A leucine close to the C-terminus of the target, a phage tail assembly protein from Pseudoalteromonas, sits at one end of a largely nonpolar site that is covered by helices 2 and 3 of an 88-residue minibinder. All structures here are computed, and the effect of each sequence change is inferred from those predictions rather than measured.

Target sequence: MSKPEFKTVKLETPIARGEKTIEEIQLRKPKAGELRGLSLSDLLNLDVNAVTALLPRISDPILTKHDIDDLELDNLVTLAGEAANFFVPKSLKV

Starting binder sequence: SNNESLKERTEAIAKELDEVIANGISNEELLEKLKEIRKRHYEAMKESARRGLATYDDLKEAFKLLNYIIQKSYVVLGRIEEEKAAAQ

Backbone model:
């Protein structure tokens, strides 16, 4: 049984960062330390605000709070949805 | 129909779930339907967001429904495991 550590997410709307654009984000499976300070209840209930607060801790390139605040809604769904998938048991993943 | 808001699509999925859960089908069949419904719902969320047919509040409610489907699936999986253990 493999332990995938990363999920590559292709952004629907690339994010501008200076002269560069970010077209893909790698999301890492969170460790306990990355959940510190976040509501575990909200994360386990897939609250979108809690899941998006997790994104800066697990994204490569790092998504800052400013990046999160400016996300187009299509990117929000894709990033938050894939991050939320880390909390779904493997037997229930689709 | 093709331009339904995510709110309307979420409400339709919630109604479908109530009907599927009420049908008295086996737990194995229910789990497969829940997985299929979850996949469709997530695709609808992505599609609606791409097309500008979703507000932020619509997405919050859609994520809550996604969570409900996942939690229900976990309960149903537990029932299947209990049934298998009891049959041994």
């Amino acid at each position: 049984m493999s332990k995938p550590e990363f999920k590559t997410v292709k952004l629907e709307t690339p994010i501008a960062r200076g002269e560069k654009t970010i077209e893909e984000i790698q999301l890492r499976k969170p460790k306990a330390g990355e959940l510190r300070g976040l509501s575990l209840s909200d994360l386990l209930n897939l609250d979108v605000n809690a899941v998006t607060a997790l994104l800066p801790r697990i994204s490569d390139p790092i998504l800052t709070k400013h990046d999160i605040d400016d996300l187009e809604l299509d990117n929000l769904v894709t990033l938050a949805g894939e991050a939320a998938n880390f909390f779904v048991p493997k037997s229930l993943k689709v | 129909s093709n331009n339904e808001s995510l709110k309307e699509r979420t409400e339709a999925i919630a109604k479908e779930l109530d009907e599927v859960i009420a049908n008295g089908i086996s737990n194995e069949e229910l789990l497969e339907k829940l997985k299929e419904i979850r996949k469709r719902h997530y695709e609808a969320m992505k599609e609606s967001a791409r097309r500008g047919l979703a507000t932020y509040d619509d997405l919050k409610e859609a994520f809550k429904l996604l969570n409900y489907i996942i939690q229900k699936s976990y309960v149903v999986l537990g029932r299947i495991e209990e049934e298998k253990a009891a049959a041994q």

The leucine is target L92, and binder K35, S73, Y74 and L77 surround it. Each round alters the parent sequence, meaning the best design so far, and is compared with it. Substitutions are always in the binder.

Round 1 combines Y42R, A49Y and Y74M. In helix 2, Y42 rests on target G81 and hydrogen-bonds to target E82, and A49 lies against target L73 and D74; in helix 3, Y74 covers target P89 and L92. Should these substitutions be made, recognition of the target is predicted to deteriorate sharply. No reliable pose emerges. A tyrosine may not fit where alanine sat, but the three effects cannot be separated.

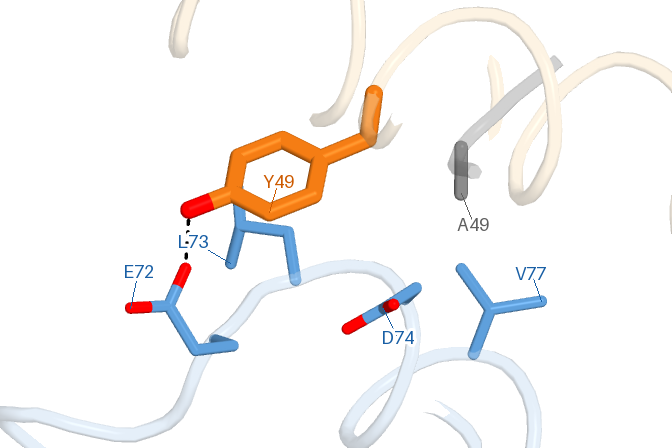
A49Y beside target E72, L73, D74 and V77, with the old side chain gray, the new one orange and target residues blue. Dashes in these pictures mark polar contacts in a single prediction; the text counts only contacts that most of the models share.

Round 2 tests K60E, replacing a helix 3 lysine that leans on target V48. Following this substitution, the target is predicted to be bound about as well as by the parent sequence, which is retained. Glutamate keeps the V48 contact and adds a hydrogen bond to target N49. The position seems to accept either charge.

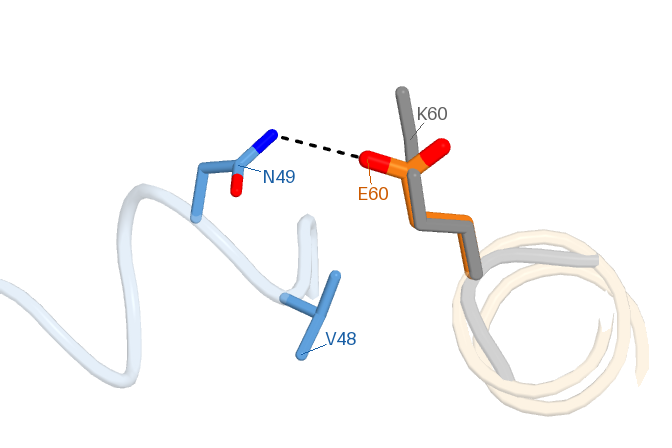
K60E with target V48 and N49.

Round 3 pairs K35V with K60N. K35, in helix 2, hydrogen-bonds to the backbone of target S91 and lies along target L92 and V94, while K60 touches target V48. Taken together, the substitutions appear to strongly disfavor predicted binding. Valine reaches only L92, asparagine merely grazes V48, and binder Y74 and L77 lose hold of L92. Shorter side chains may loosen this end of the interface, despite some new contacts nearby.

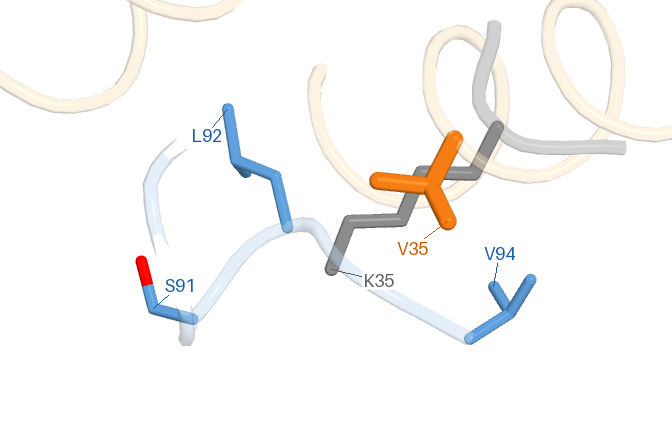
K35V with target S91, L92 and V94.

Round 4 introduces Y56M and I70Y in helix 3. Y56 contacts target V48 and L76 and hydrogen-bonds to target N49; I70 rests on target V88. Should both be made, recognition is expected to deteriorate. Methionine retains only L76, whereas the new tyrosine spreads over target V88, P89 and L92, and binder R38 loses its hydrogen bond to the L92 backbone. Either the lost ring at 56 or the added bulk at 70 could be responsible.

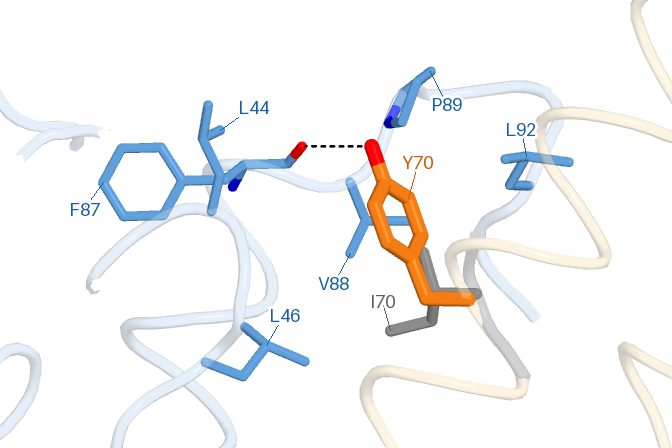
I70Y with target L46, V88, P89 and L92.

Round 5 comprises F63T, I70Q and Y74W. F63, midway along helix 3, spans target V48, V77, A80 and G81; I70 meets target V88, and Y74 meets target P89 and L92. Following these substitutions, predicted binding is far worse than for the parent sequence. Glutamine and tryptophan keep their predecessors' partners, but threonine contacts target N45 and L46 instead. Uncovering the central nonpolar patch and adding polarity beside V88 are both plausible costs.

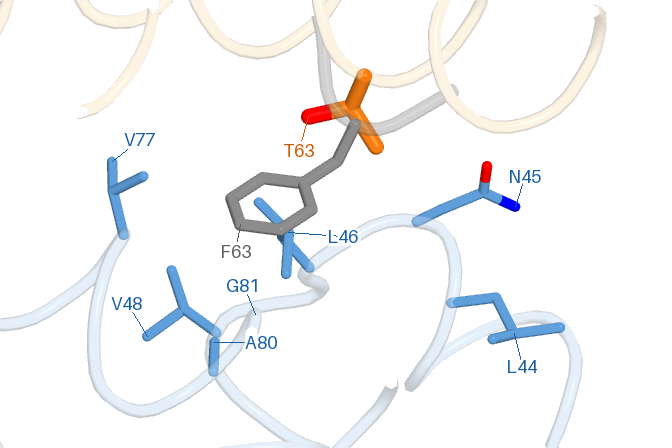
F63T with target N45, L46, V48, V77, A80 and G81.

Round 6 makes K60L and F63L, at the lysine on target V48 and the phenylalanine over the central patch. As a pair, they appear to weigh heavily against predicted binding. The complex cannot be modelled with confidence. Leucine may be too small to replace the ring, although K60L could also contribute.

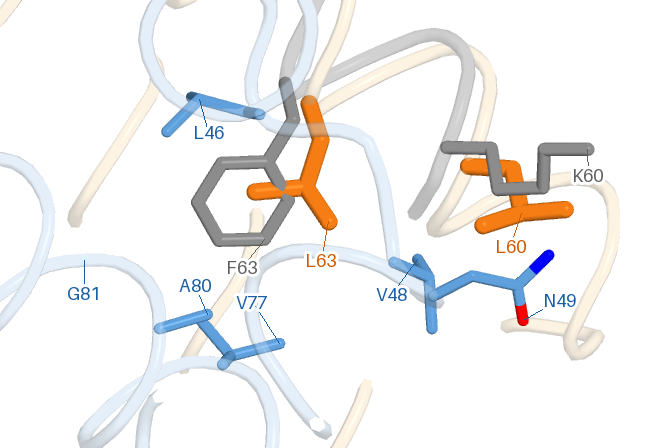
F63L and K60L with target L46, V48, N49, V77, A80 and G81.

Round 7 joins K46A to K60F. K46 reaches from helix 2 to target V77, and K60 to target V48. Should the two be made, modelled recognition deteriorates markedly. Phenylalanine still meets V48, but alanine scarcely reaches V77. Binder Y42 moves onto V77 and loses its bond to target E82, and binder F63 leaves target G81, suggesting disturbed packing at the center.

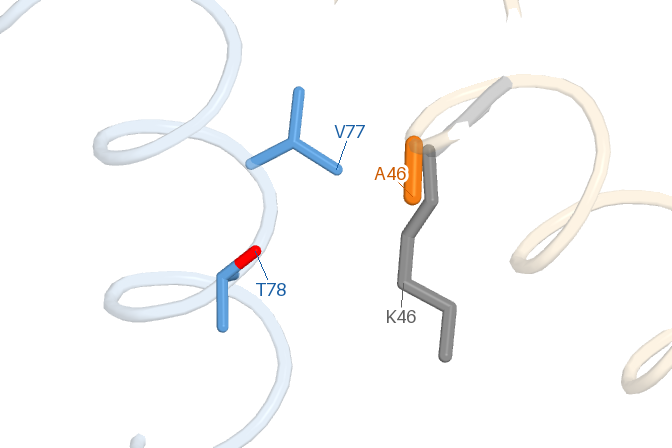
K46A with target V77 and T78.

Round 8 examines Y74V, where tyrosine covers target P89 and L92. Following the substitution, the target is expected to be bound about as well as before, and the parent sequence stands. Valine keeps L92 and gives up P89, so the aromatic ring appears dispensable.

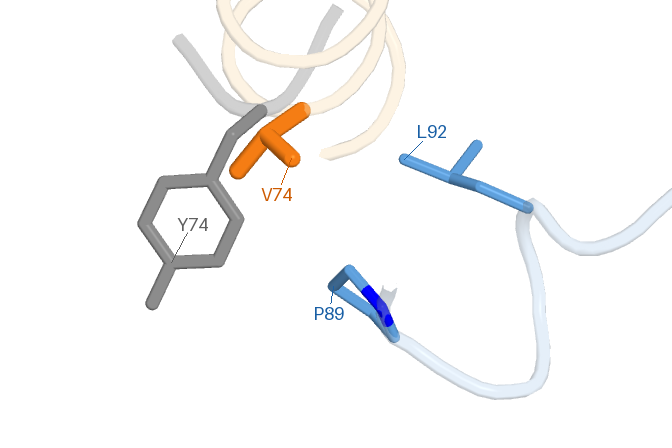
Y74V with target P89 and L92.

Round 9 couples K60E with I70L, whose original residues touch target V48 and V88, respectively. Together they appear to favor predicted binding, and both enter the parent sequence. Glutamate only brushes target V48 and N49, while leucine contacts target L46, V88 and L92, and binder K39 gains target V94. Since K60E alone was neutral, I70L is the likelier source, though it is not tested singly. Leucine branches farther from the backbone than isoleucine, which may suit this nonpolar hollow.

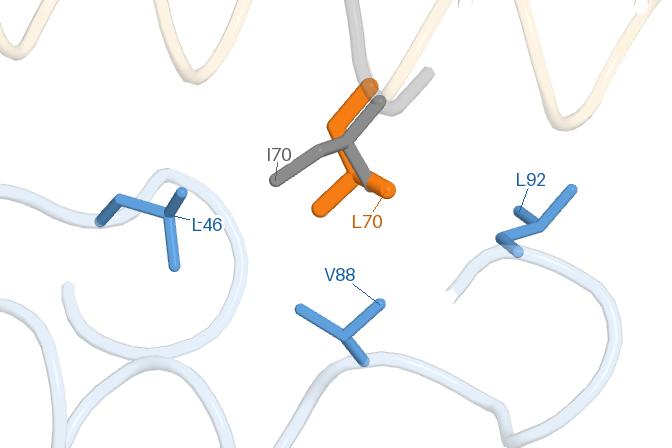
I70L with target L46, V88 and L92.

Round 10 applies K46F, A49Y and L59I. K46 contacts target V77, A49 contacts target L73 and D74, and L59, in helix 3, lies on target L73 and V77. Should this set be introduced, recognition is predicted to deteriorate greatly. No dependable pose is found. Two new aromatic rings may overcrowd the target helix; A49Y also featured in round 1, which likewise gave no such pose.

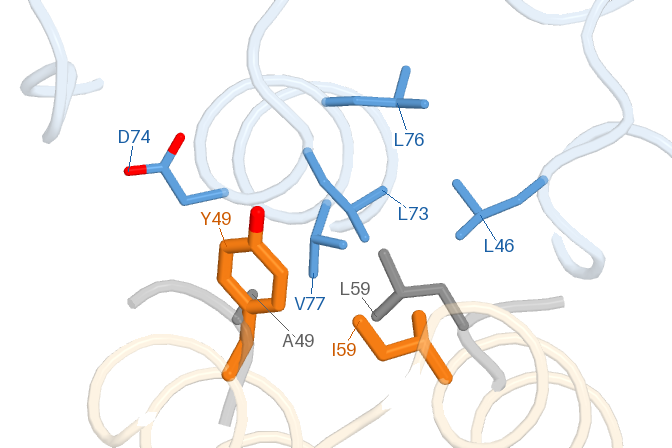
A49Y and L59I with target L73, D74, L76 and V77.

Round 11 tests R38H in helix 2, where the parent's arginine only grazes target L46 and V88. Following this change, the target is predicted to be bound worse than by the parent sequence. Histidine settles on target V94, and binder L70 loses target L46. Arginine's length or charge may support the neighboring packing, but its own faint contacts explain little.

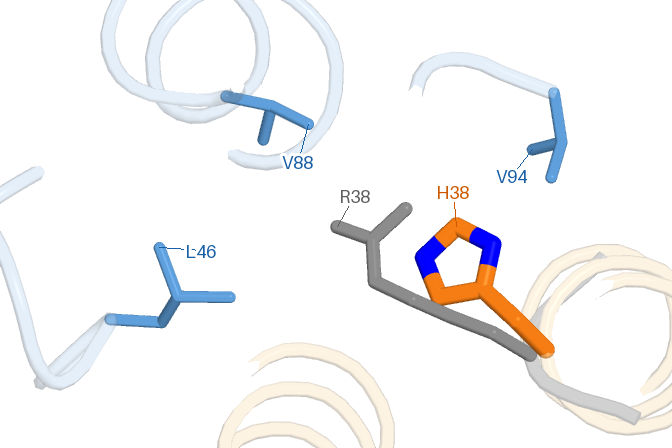
R38H with target L46, V88 and V94.

Round 12 makes K35E, replacing the lysine that bonds to the target S91 backbone and lies across target L92 and V94. Taken on its own, it appears to strongly disfavor predicted binding. Glutamate finds no stable partner, and binder K39 loses V94. Like the valine of round 3, it probably lacks the reach of lysine, and it cannot donate a hydrogen bond to a backbone carbonyl.

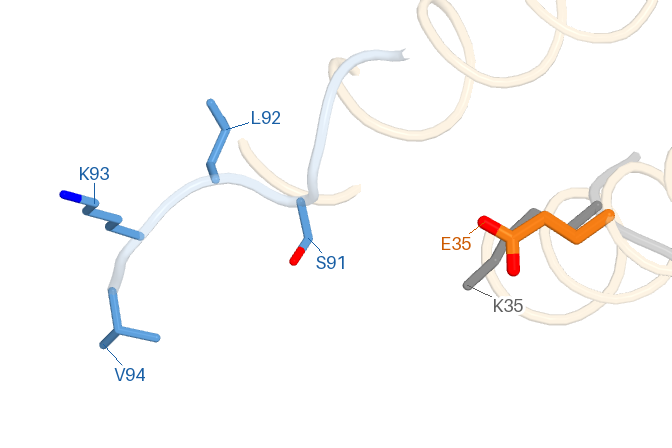
K35E with target S91, L92, K93 and V94.

Round 13 combines A49N and N67G. A49 abuts target L73 and D74, and N67, in helix 3, contacts target N45 and L46 and hydrogen-bonds to the N45 backbone. Should both be made, expected recognition deteriorates substantially. The new asparagine at 49 keeps alanine's partners and adds target V77, while glycine hardly meets N45 or L46. Crowding at 49, the lost hydrogen bond and glycine's weakening of the helix are all possible causes.

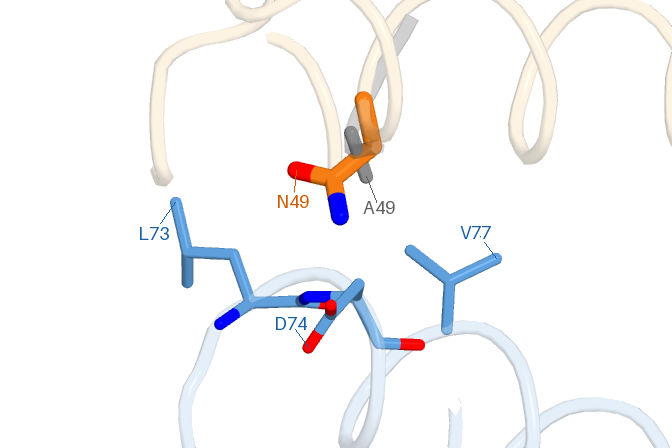
A49N with target L73, D74 and V77.

Round 14 tests Y74M alone, at the tyrosine over target P89 and L92. Following this substitution, the target is predicted to be bound better than by the parent sequence, and M74 is carried forward. Methionine touches both residues only lightly. Binder Y42 trades its bond to target E82 for one to the target V77 backbone and gains target V94, while binder K35 loses its bond to target S91. A flexible side chain may let the helices settle differently, but the contacts give no clear explanation.

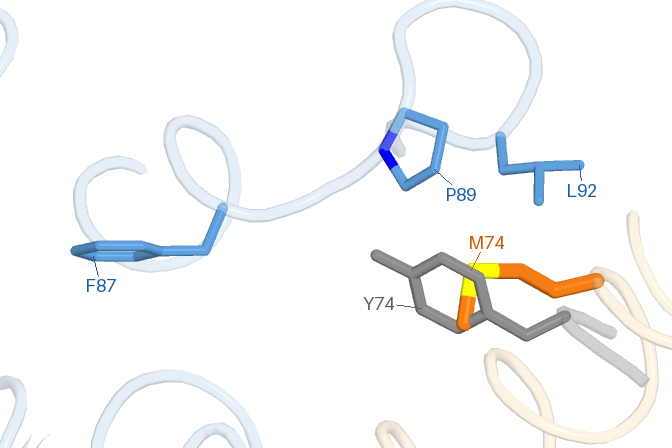
Y74M with target F87, P89 and L92.

Round 15 examines L59I, at the leucine lying on target L73 and V77. By itself, it appears neutral for predicted binding and is not adopted. Isoleucine keeps both partners, which suggests that the other substitutions caused the decline in round 10.

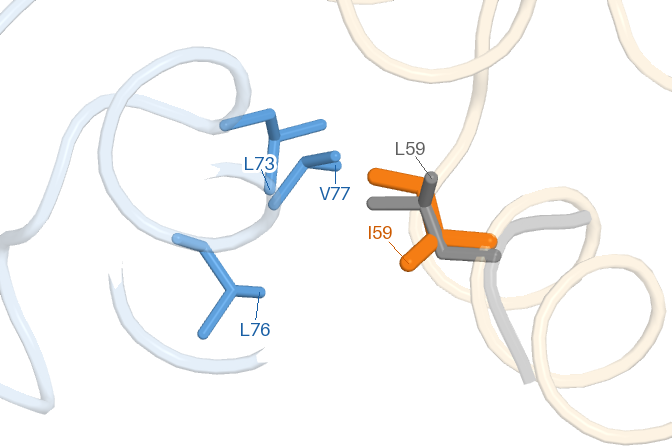
L59I with target L73, L76 and V77.

Round 16 shortens that same leucine, still on target L73 and V77, with L59V. Should it be made, recognition is expected to continue essentially unaltered, so the parent sequence remains. Valine keeps V77 but not L73. The position seems tolerant of different branched aliphatic side chains.

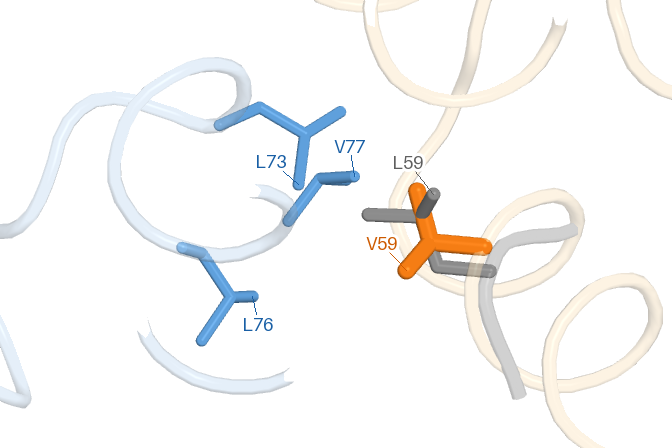
L59V with target L73, L76 and V77.

Round 17 introduces L70Q, where leucine now contacts target V88 and L92. Following the substitution, modelled binding is far worse than for the parent sequence. Glutamine retains only V88, and binder R38 loses its hold on the L92 backbone and on target V94. A polar amide is probably ill suited to this hydrophobic hollow, consistent with round 5.

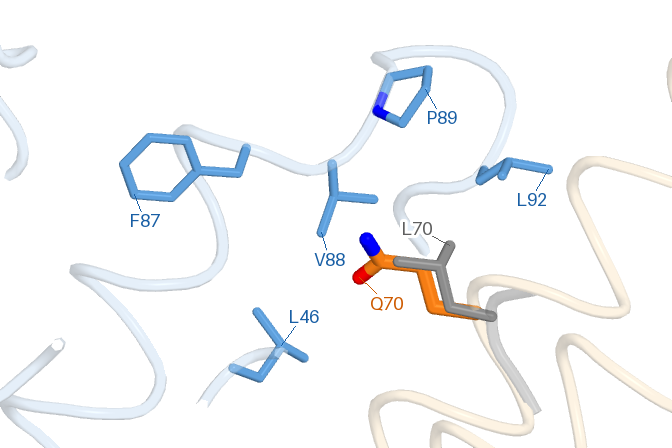
L70Q with target L46, V88, P89 and L92.

Round 18 makes A49K, at the alanine against target L73 and D74. Taken alone, it appears to strongly disfavor predicted binding. No trustworthy pose results, even though lysine might have paired with D74. Every design with a larger residue here, whether tyrosine, asparagine or lysine, fares far worse, which points to a lack of space.

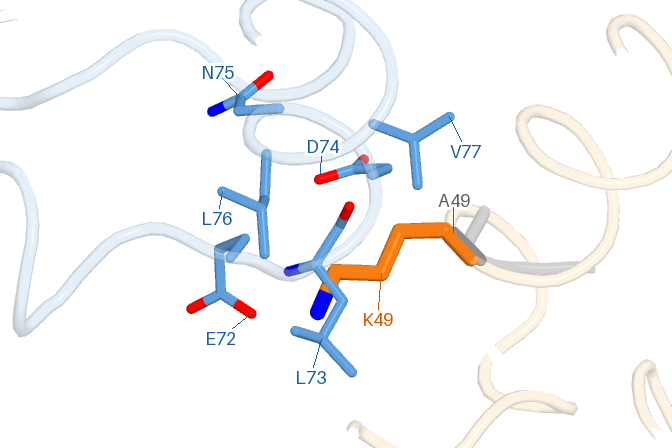
A49K, laid onto the earlier design's pose, with target E72, L73, D74 and V77.

Round 19 combines A44T, L59V and L66K. L59 lies on target L73 and V77, while A44 in helix 2 and L66 in helix 3 have no steady contact with the target. Should all three be made, recognition is predicted to improve, and they are carried forward. Valine contacts both L73 and V77, and T44 and K66 stay clear of the target. Binder K35 regains its bond to target S91, and binder Y42 bonds to both side chain and backbone of target E82. As L59V alone was neutral, the gain probably involves A44T or L66K, perhaps through an indirect effect on how the helices sit.

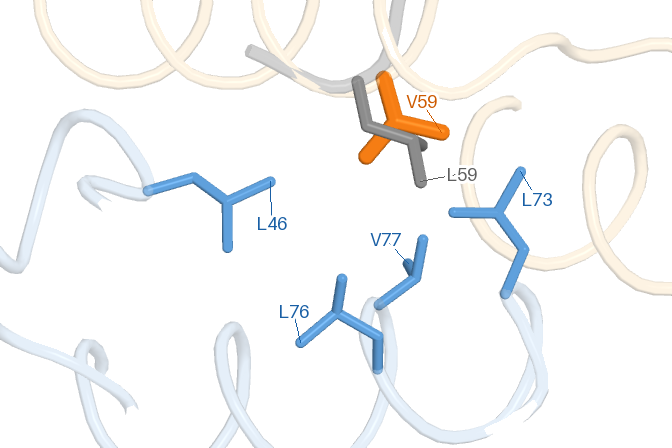
L59V with target L46, L73, L76 and V77.

The round 19 design is the best overall. It carries A44T, L59V, K60E, L66K, I70L and Y74M, has a confidently modelled interface, and is predicted to bind far better than the starting design.

Final binder sequence: SNNESLKERTEAIAKELDEVIANGISNEELLEKLKEIRKRHYETMKESARRGLATYDDVEEAFKLKNYILQKSMVVLGRIEEEKAAAQ

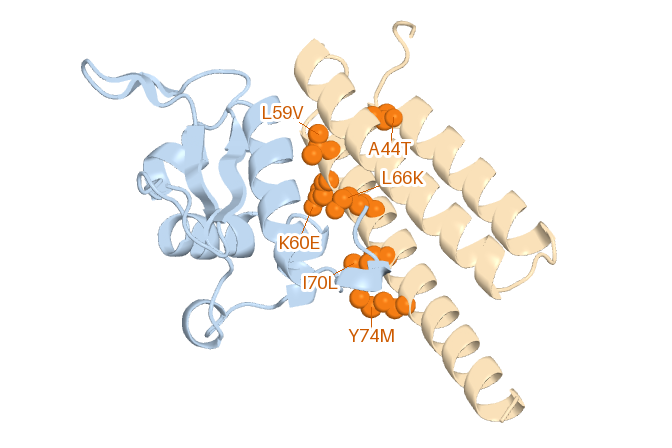
The whole final complex, with the target pale blue, the binder pale orange and side chains that differ from the start as orange spheres.

The predictions favor a binder that encloses the C-terminal end of the target, with leucine at 70 against target V88 and L92, methionine at 74 beside target P89, and long, positively charged side chains at 35 and 38 reaching the backbone of target S91 and L92. Across the middle they favor keeping F63 over target V77, A80 and G81, Y42 by target E82, N67 by target N45 and Y56 on target V48 and L76, although these four were only changed alongside other positions. Position 49 is best left as alanine, position 59 accepts leucine, isoleucine or valine, and position 60 accepts lysine or glutamate. The predictions argue against enlarging 49, placing glutamine at 70, putting glutamate at 35 or histidine at 38 and, less certainly, removing the ring at 63.